# Fitting a nanobody to a CENP-V/GFA domain protein

A tryptophan sits on a strand of the target, a CENP-V/GFA domain-containing protein from an unclassified Rhodanobacter. Its broad ring belongs to a site that mixes greasy side chains with charged ones, and the binder facing it is a nanobody. Every structure and effect described here comes from computer prediction, not measurement.

Target sequence: MTYLGSCLCGRVQFKAEGPAIDVHYCHCRMCQRATGSAFAILAWFDLGDVLWTHGRPKILRSSSTAQRGFCADCGTPLLLHYDGEHRLGLMVGTFERAADLVPLRHASLESRLPWTDISENADKDFIQPAAAVIAGSMSDTCCRLPGPQPTSSEIS

Starting nanobody, numbered sequentially: QVQLVESGGGLVQAGGSLTLSCVASGRTSKIVIMGWFRQAPGKEREFVAAIIPVVDRTNYADSVKGRFTISRDDAKNTVYLQMNSLKPEETAVYYCAAQRSPKGSTLPEEYDYWGQGTQVTVSS

Structure prediction before any mutation:
Amino acid sequence: MTYLGSCLCGRVQFKAEGPAIDVHYCHCRMCQRATGSAFAILAWFDLGDVLWTHGRPKILRSSSTAQRGFCADCGTPLLLHYDGEHRLGLMVGTFERAADLVPLRHASLESRLPWTDISENADKDFIQPAAAVIAGSMSDTCCRLPGPQPTSSEIS
Amino acid sequence: QVQLVESGGGLVQAGGSLTLSCVASGRTSKIVIMGWFRQAPGKEREFVAAIIPVVDRTNYADSVKGRFTISRDDAKNTVYLQMNSLKPEETAVYYCAAQRSPKGSTLPEEYDYWGQGTQVTVSS
Repeated sequence: MTYLGSCLCGRVQFKAEGPAIDVHYCHCRMCQRATGSAFAILAWFDLGDVLWTHGRPKILRSSSTAQRGFCADCGTPLLLHYDGEHRLGLMVGTFERAADLVPLRHASLESRLPWTDISENADKDFIQPAAAVIAGSMSDTCCRLPGPQPTSSEIS
Repeated sequence: QVQLVESGGGLVQAGGSLTLSCVASGRTSKIVIMGWFRQAPGKEREFVAAIIPVVDRTNYADSVKGRFTISRDDAKNTVYLQMNSLKPEETAVYYCAAQRSPKGSTLPEEYDYWGQGTQVTVSS
């Protein structure tokens, strides 16, 4: 299956050939800082299964062993890659069909912000089996951004 | 299968510039690293440059840093090697290579696919 995604402004777009190897929350301090959020959600694909279909991210070294990519125009975080790793992590929030990428585990719980409510037992009202994905429901129940946001068509 | 075809080799005077191209065809979705190697007469194949295109990460042999640049055109499945300030000792057959699994970037045995090579001759 093919996943499509983009940054906020649309100047960086990608495809990823699935299925994802792994999808997980990451609570580590670096992911918190890189996303400006309580955690990241990463979907992992083989390096050969990801293609930038429009533009490409700006890459910077985030540690002695890792690099991160983001859109230089709008700042959207897009990727995480460890040196020598055959897999590439993509931020789940950048996928068009993000609800299809269900995170099944938590990484770095030692750094979890204590006021976040996480249910690892796959809360029956929140996390469904893969065949019963809550398609669109999470995006529909999440906070919408105040007012319209620029899109790639509005920026060009 | 993946096929690699180099072009852009030729004769150039010392201090000159040359751009090599390598076009990948076939099932190119499996390629994660592309590289350039060179082999002078009587010498072993040596590393020149490599790129991991999806994360835009490059590596260069010390002898070419600052003079050579590897780049990619994703739409054309093409990797380029821009060679500036060429020296006579850089006369060699230049090979494009590709690997499916990132094992490293500097050793010939790490690469799964090879082009036929293109001759670069730098006259003094």

That tryptophan is the target's W52. Initially, the binder's CDR2 residue V54 rests against it and target L47 and V50, while binder D56 and D74 form salt bridges with target R56. Each variant is compared with the parent sequence, the best design up to that point.

## V to L at position 32, P to I at 53, D to Q at 56, R to Y at 57

Do these replacements make a better binder? Prediction: no, a worse one.

No reliable pose emerges. Binder D56 and R57 give up the charges that pair with target R56 and D83, but the cause cannot be singled out.

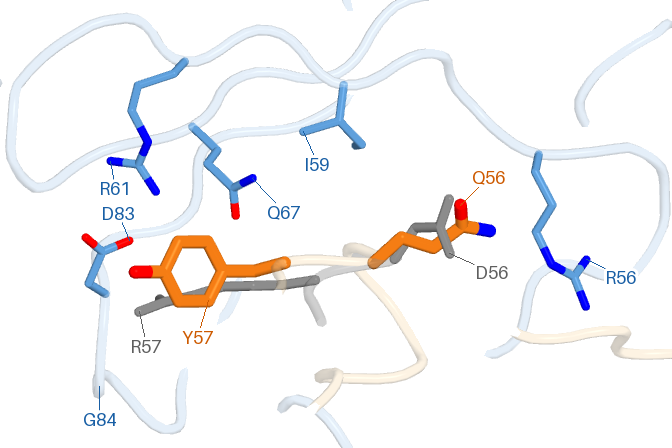
R to Y at 57 and D to Q at 56 near target R56, R61 and D83, with old side chains gray, new ones orange and target residues blue. Dashes in these pictures mark polar contacts in a single prediction; some don't hold up in repeat predictions, and the text doesn't count them.

## V to T at position 32, P to A at 53

What happens to affinity with this pair? Prediction: it falls.

Binder V32, in CDR1, lies against target L47, while binder P53 only grazes target R56. Threonine's hydroxyl may suit that leucine poorly, though the variant has no dependable pose to confirm it.

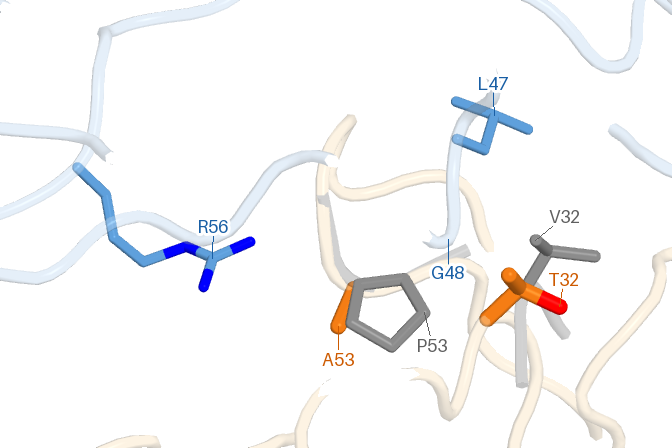
V to T at 32 and P to A at 53, with target L47, G48 and R56.

## R to T at position 57

Does this replacement reduce affinity? Prediction: no, affinity seems to increase.

The binder's arginine forms a salt bridge with target D83 but also sits near positively charged target R61. Threonine trades both for a hydrogen bond to target Q67, and relief from repulsion probably helps. This becomes the parent sequence.

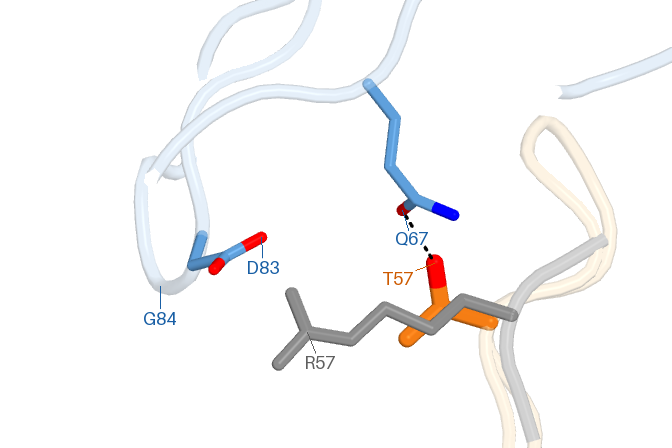
R to T at 57, with target Q67, D83 and G84.

## S to R at position 29, V to I at 55, D to L at 112

Does this trio improve the binder? Prediction: yes, it does.

Where binder S29 brushes target G48, arginine makes a salt bridge with target D49. Binder I55 keeps valine's contacts with target L79 and H81, and position 112 still has no steady partner.

The pose also shifts, bringing binder K30 to target G48 and D49, and binder P102 to target L47. The replacements share the credit and all carry forward.

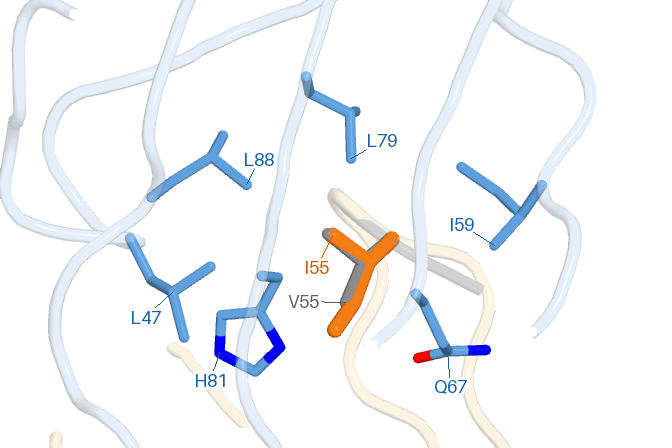
V to I at 55, with target L79, H81 and L88.

## V to D at position 32, I to L at 52, P to S at 53, V to A at 54

How does affinity respond to these four? Prediction: it drops.

Binder A54 keeps the backbone hydrogen bond to target W52 but loses valine's packing, and the binder's R29 and K30 lose their bonds to target D49 and G48. New contacts, from binder D32 to target G48 and binder S53 to target L47, apparently fail to compensate.

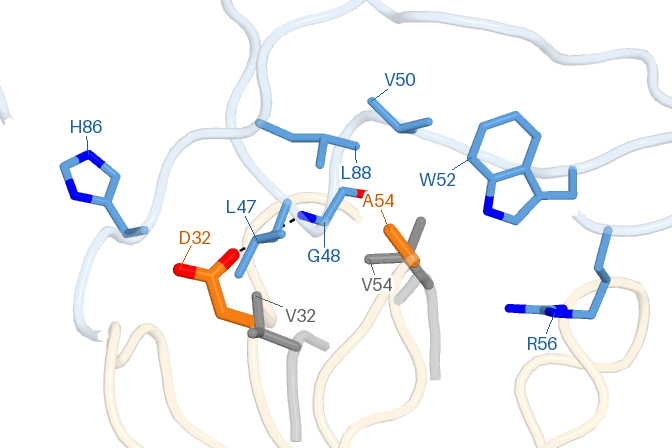
V to A at 54 and V to D at 32, with target L47, G48, V50 and W52.

## V to A at position 54, I to L at 55

Does this pair weaken binding? Prediction: yes, it seems to, sharply.

The variant has no trustworthy pose. Alanine shrinks the side chain facing target W52, and leucine moves the branch point of the one facing target L79 and H81. Either could spoil the fit.

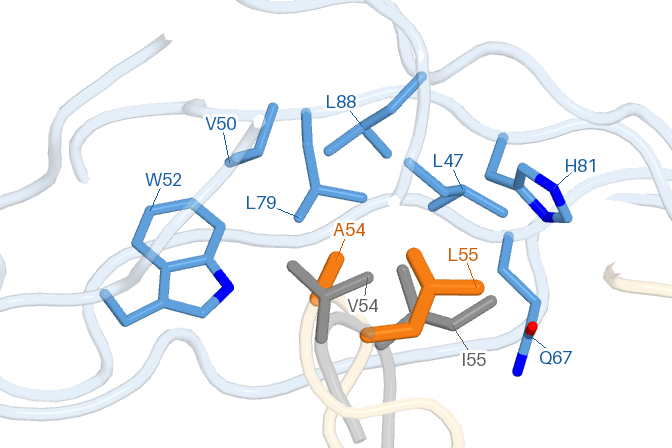
I to L at 55 and V to A at 54, with target W52, L79 and H81.

## R to Y at position 29, V to I at 32, I to V at 55, D to V at 56

Is the binder better with these replacements? Prediction: no, far worse.

Tyrosine cannot reproduce the salt bridge to target D49, but without a credible pose the cause stays open. Valine at binder position 55 does work in earlier models.

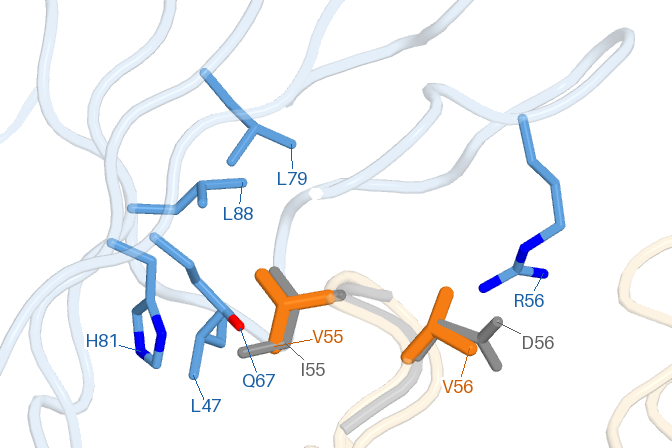
I to V at 55 and D to V at 56, with target R56, L79 and H81.

## I to S at position 55

What does serine here do to affinity? Prediction: affinity falls steeply.

This replacement alone leaves the binder without a convincing pose. Small, polar serine probably cannot cover target L79 and H81 as isoleucine does.

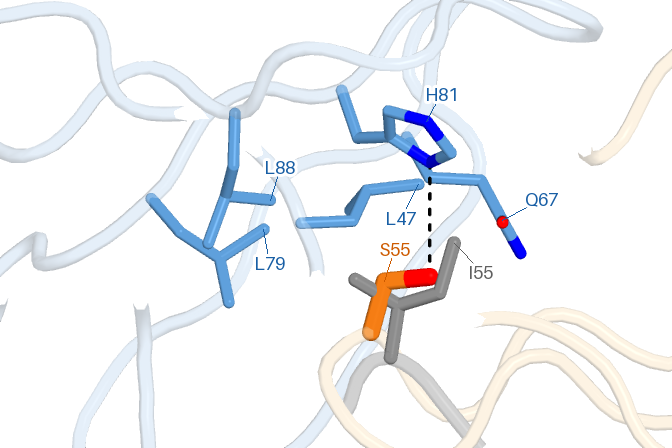
I to S at 55, with target L79, H81 and L88.

## I to T at position 31, V to L at 32, I to W at 55, P to I at 102

Do these four cost affinity? Prediction: yes, apparently a great deal.

No placement is reliable. Tryptophan may crowd target H81, and the binder's CDR3 loses the rigid proline that lies against target L47, G84 and H86.

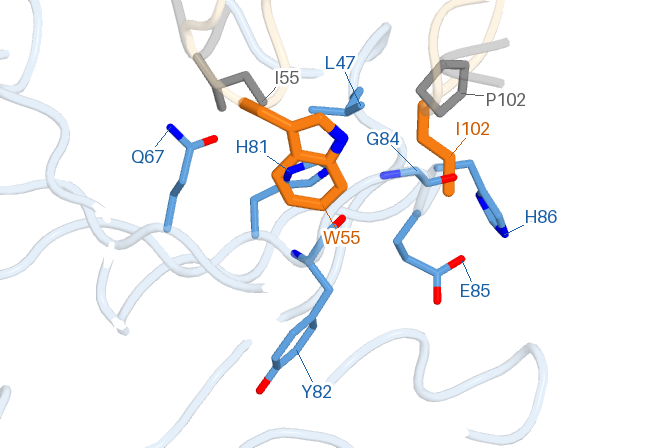
I to W at 55 and P to I at 102 near target H81 and H86, with the variant laid onto the earlier pose.

## I to G at position 31, I to L at 55, D to T at 56

Does this set make a stronger binder? Prediction: no, a much weaker one.

The pose is again uncertain. Binder I31 and D56 only skim the target in the parent sequence, so suspicion falls on leucine at 55, though it is never tested alone.

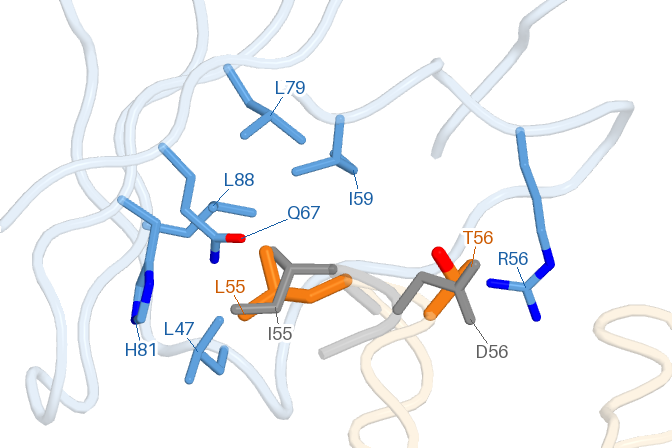
I to L at 55 and D to T at 56, with target R56, L79 and H81.

## V to Y at position 54

Where does affinity go with tyrosine here? Prediction: far down.

The binder's valine nestles among target L47, V50 and W52. With tyrosine no firm pose remains, suggesting that the hollow cannot take an aromatic ring.

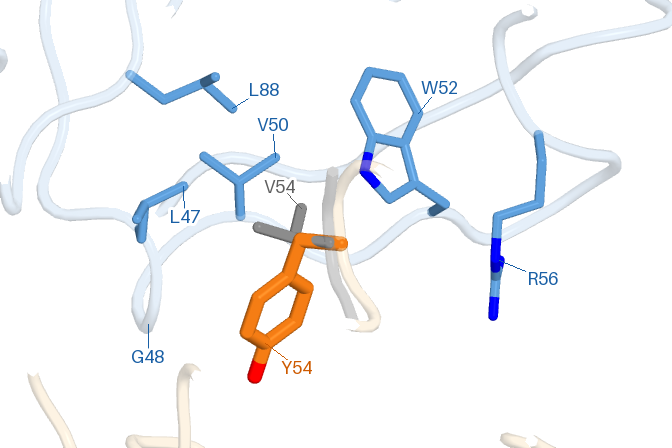
V to Y at 54, with target L47, V50 and W52.

## K to G at position 30, I to T at 33

Does this pair lower affinity? Prediction: no, it appears to raise it.

Binder G30 keeps the backbone hydrogen bond to target G48 but gives up lysine's packing and salt bridge with target D49. Position 33 makes no steady contact either way. The contacts do not explain the gain, and both replacements join the parent sequence.

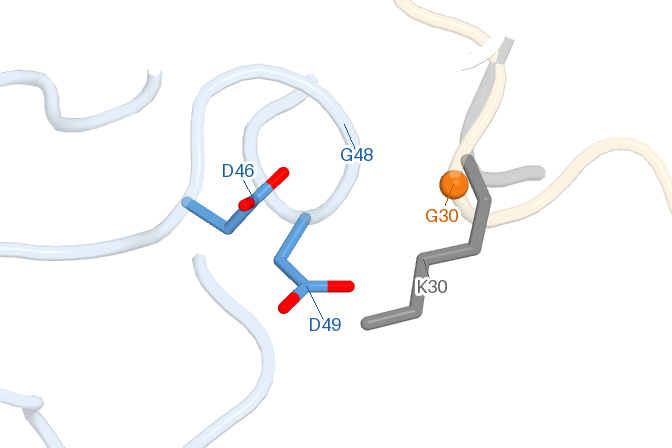
K to G at 30, with target D46, G48 and D49.

## R to Y at position 29

Does tyrosine here make a better binder? Prediction: no, a worse one.

The binder's arginine touches target E17 and forms a salt bridge with target D49. Tyrosine instead packs against target K15 and hydrogen-bonds to it. A positive charge seems the better match for this acidic patch.

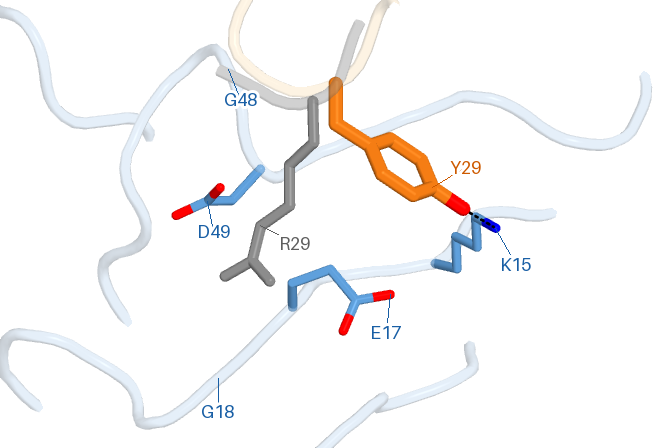
R to Y at 29, with target K15, E17 and D49.

## V to M at position 54, P to L at 102

What happens to affinity when both are introduced? Prediction: it falls a long way.

Both binder positions keep their partners, with M54 adding target L51 and L102 adding target E85. Binder D56 gains a salt bridge to target R56, while binder K103 leaves target G84. The contacts do not account for so large a loss, though larger side chains may strain the fit.

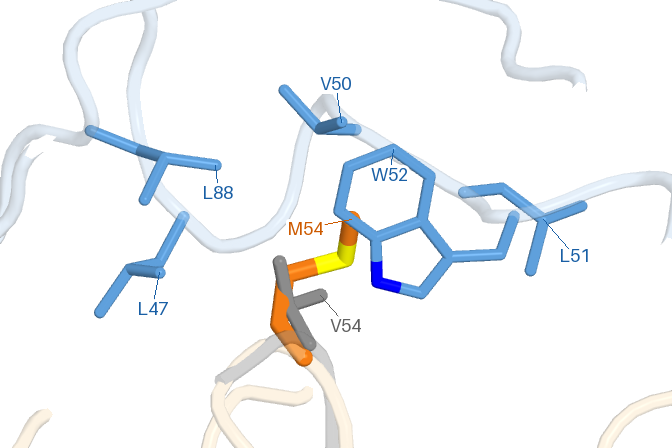
V to M at 54, with target L47, V50, L51 and W52.

## V to W at position 54, I to Q at 55, D to I at 56, T to Y at 57

Do these CDR2 replacements reduce affinity? Prediction: yes, it seems to plunge.

There is no dependable pose to inspect. Bulk beside target W52, polarity beside target H81 and removal of the threonine that bonds to target Q67 could each contribute.

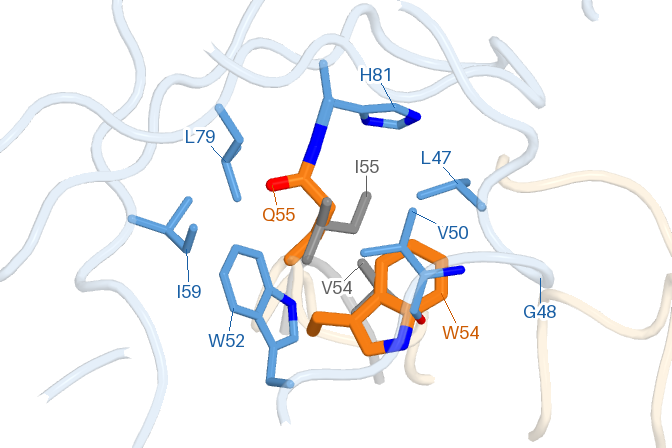
V to W at 54 and I to Q at 55, with target V50, W52 and H81.

## P to L at position 53, D to Y at 56, R to Y at 100, S to R at 105

Do these four improve the binder? Prediction: yes, they do.

Binder D56 hardly reaches target R56 and I59, whereas Y56 packs against target W52 and R56, both good partners for an aromatic ring. Binder Y100 adds a backbone hydrogen bond to target H86.

Binder L53 loses proline's backbone bond to target R56, binder V54 leaves target L47, and position 105 stays out of steady contact. The tyrosines plausibly drive the gain, but neither is tested alone. All four carry forward.

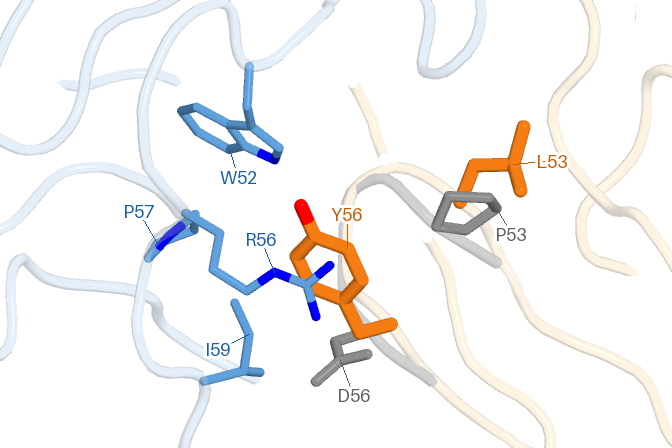
D to Y at 56 and P to L at 53 near target W52 and R56, with the old binder laid onto the new pose.

## R to T at position 29, Y to V at 56, K to S at 103

How does affinity change with this trio? Prediction: it drops heavily.

Each replacement shortens a contacting binder side chain: R29 at target E17, Y56 at target W52 and R56, and K103 at target G84. With no reliable pose, their effects cannot be separated.

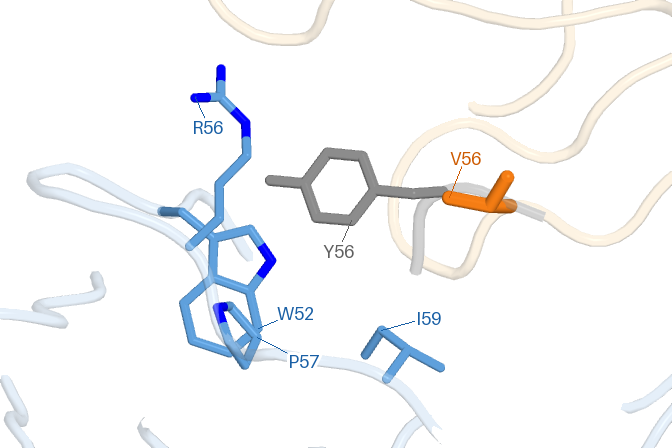
Y to V at 56, with target W52, R56 and I59.

## V to M at position 32

Does methionine here weaken binding? Prediction: yes, it seems to.

Methionine keeps valine's contact with target L47 and extends to target G48 and H86. Binder V54 regains target L47, but binder P102 loses it and picks up target E85. The longer side chain may be nudging CDR3 aside.

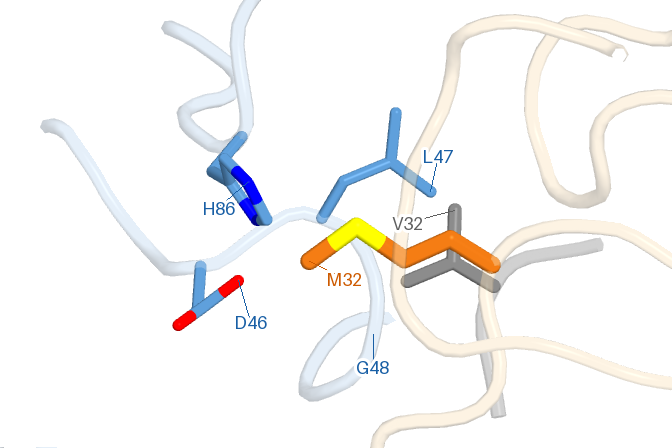
V to M at 32, with target L47, G48 and H86.

## What the target wants

The best design is the variant that introduces Y56 and Y100. It has a confidently modelled interface and is predicted to bind far better than the starting nanobody.

Final sequence: QVQLVESGGGLVQAGGSLTLSCVASGRTRGIVTMGWFRQAPGKEREFVAAIILVIYTTNYADSVKGRFTISRDDAKNTVYLQMNSLKPEETAVYYCAAQYSPKGRTLPEEYLYWGQGTQVTVSS

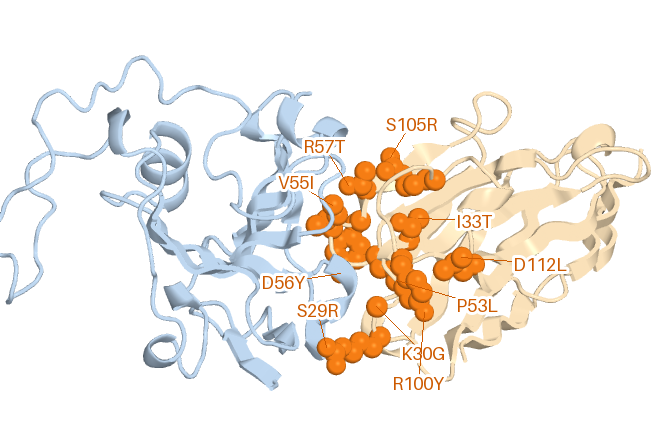
The final complex, with the target pale blue, the binder pale orange and side chains that differ from the start as orange spheres.

The predictions favor compact, branched hydrophobic side chains at the center: binder V32 against target L47, binder V54 against target V50 and W52, and binder I55 against target L79 and H81.

Around them, they favor the binder's small, polar T57 at target Q67 and positively charged R29 near target E17. The binder's aromatic Y56 covers target W52 and R56, and its rigid P102 meets target L47, G84 and H86, although the support for both comes from combined replacements.

The binder's G30 and Y100 add backbone hydrogen bonds to target G48 and H86, while its framework residues R72 and D74 hold target R56.

The clearest things to avoid in the binder are methionine at 32, tyrosine at 29 or 54, serine at 55 and arginine at 57. In these models, a snug fit appears to matter more than extra contacts.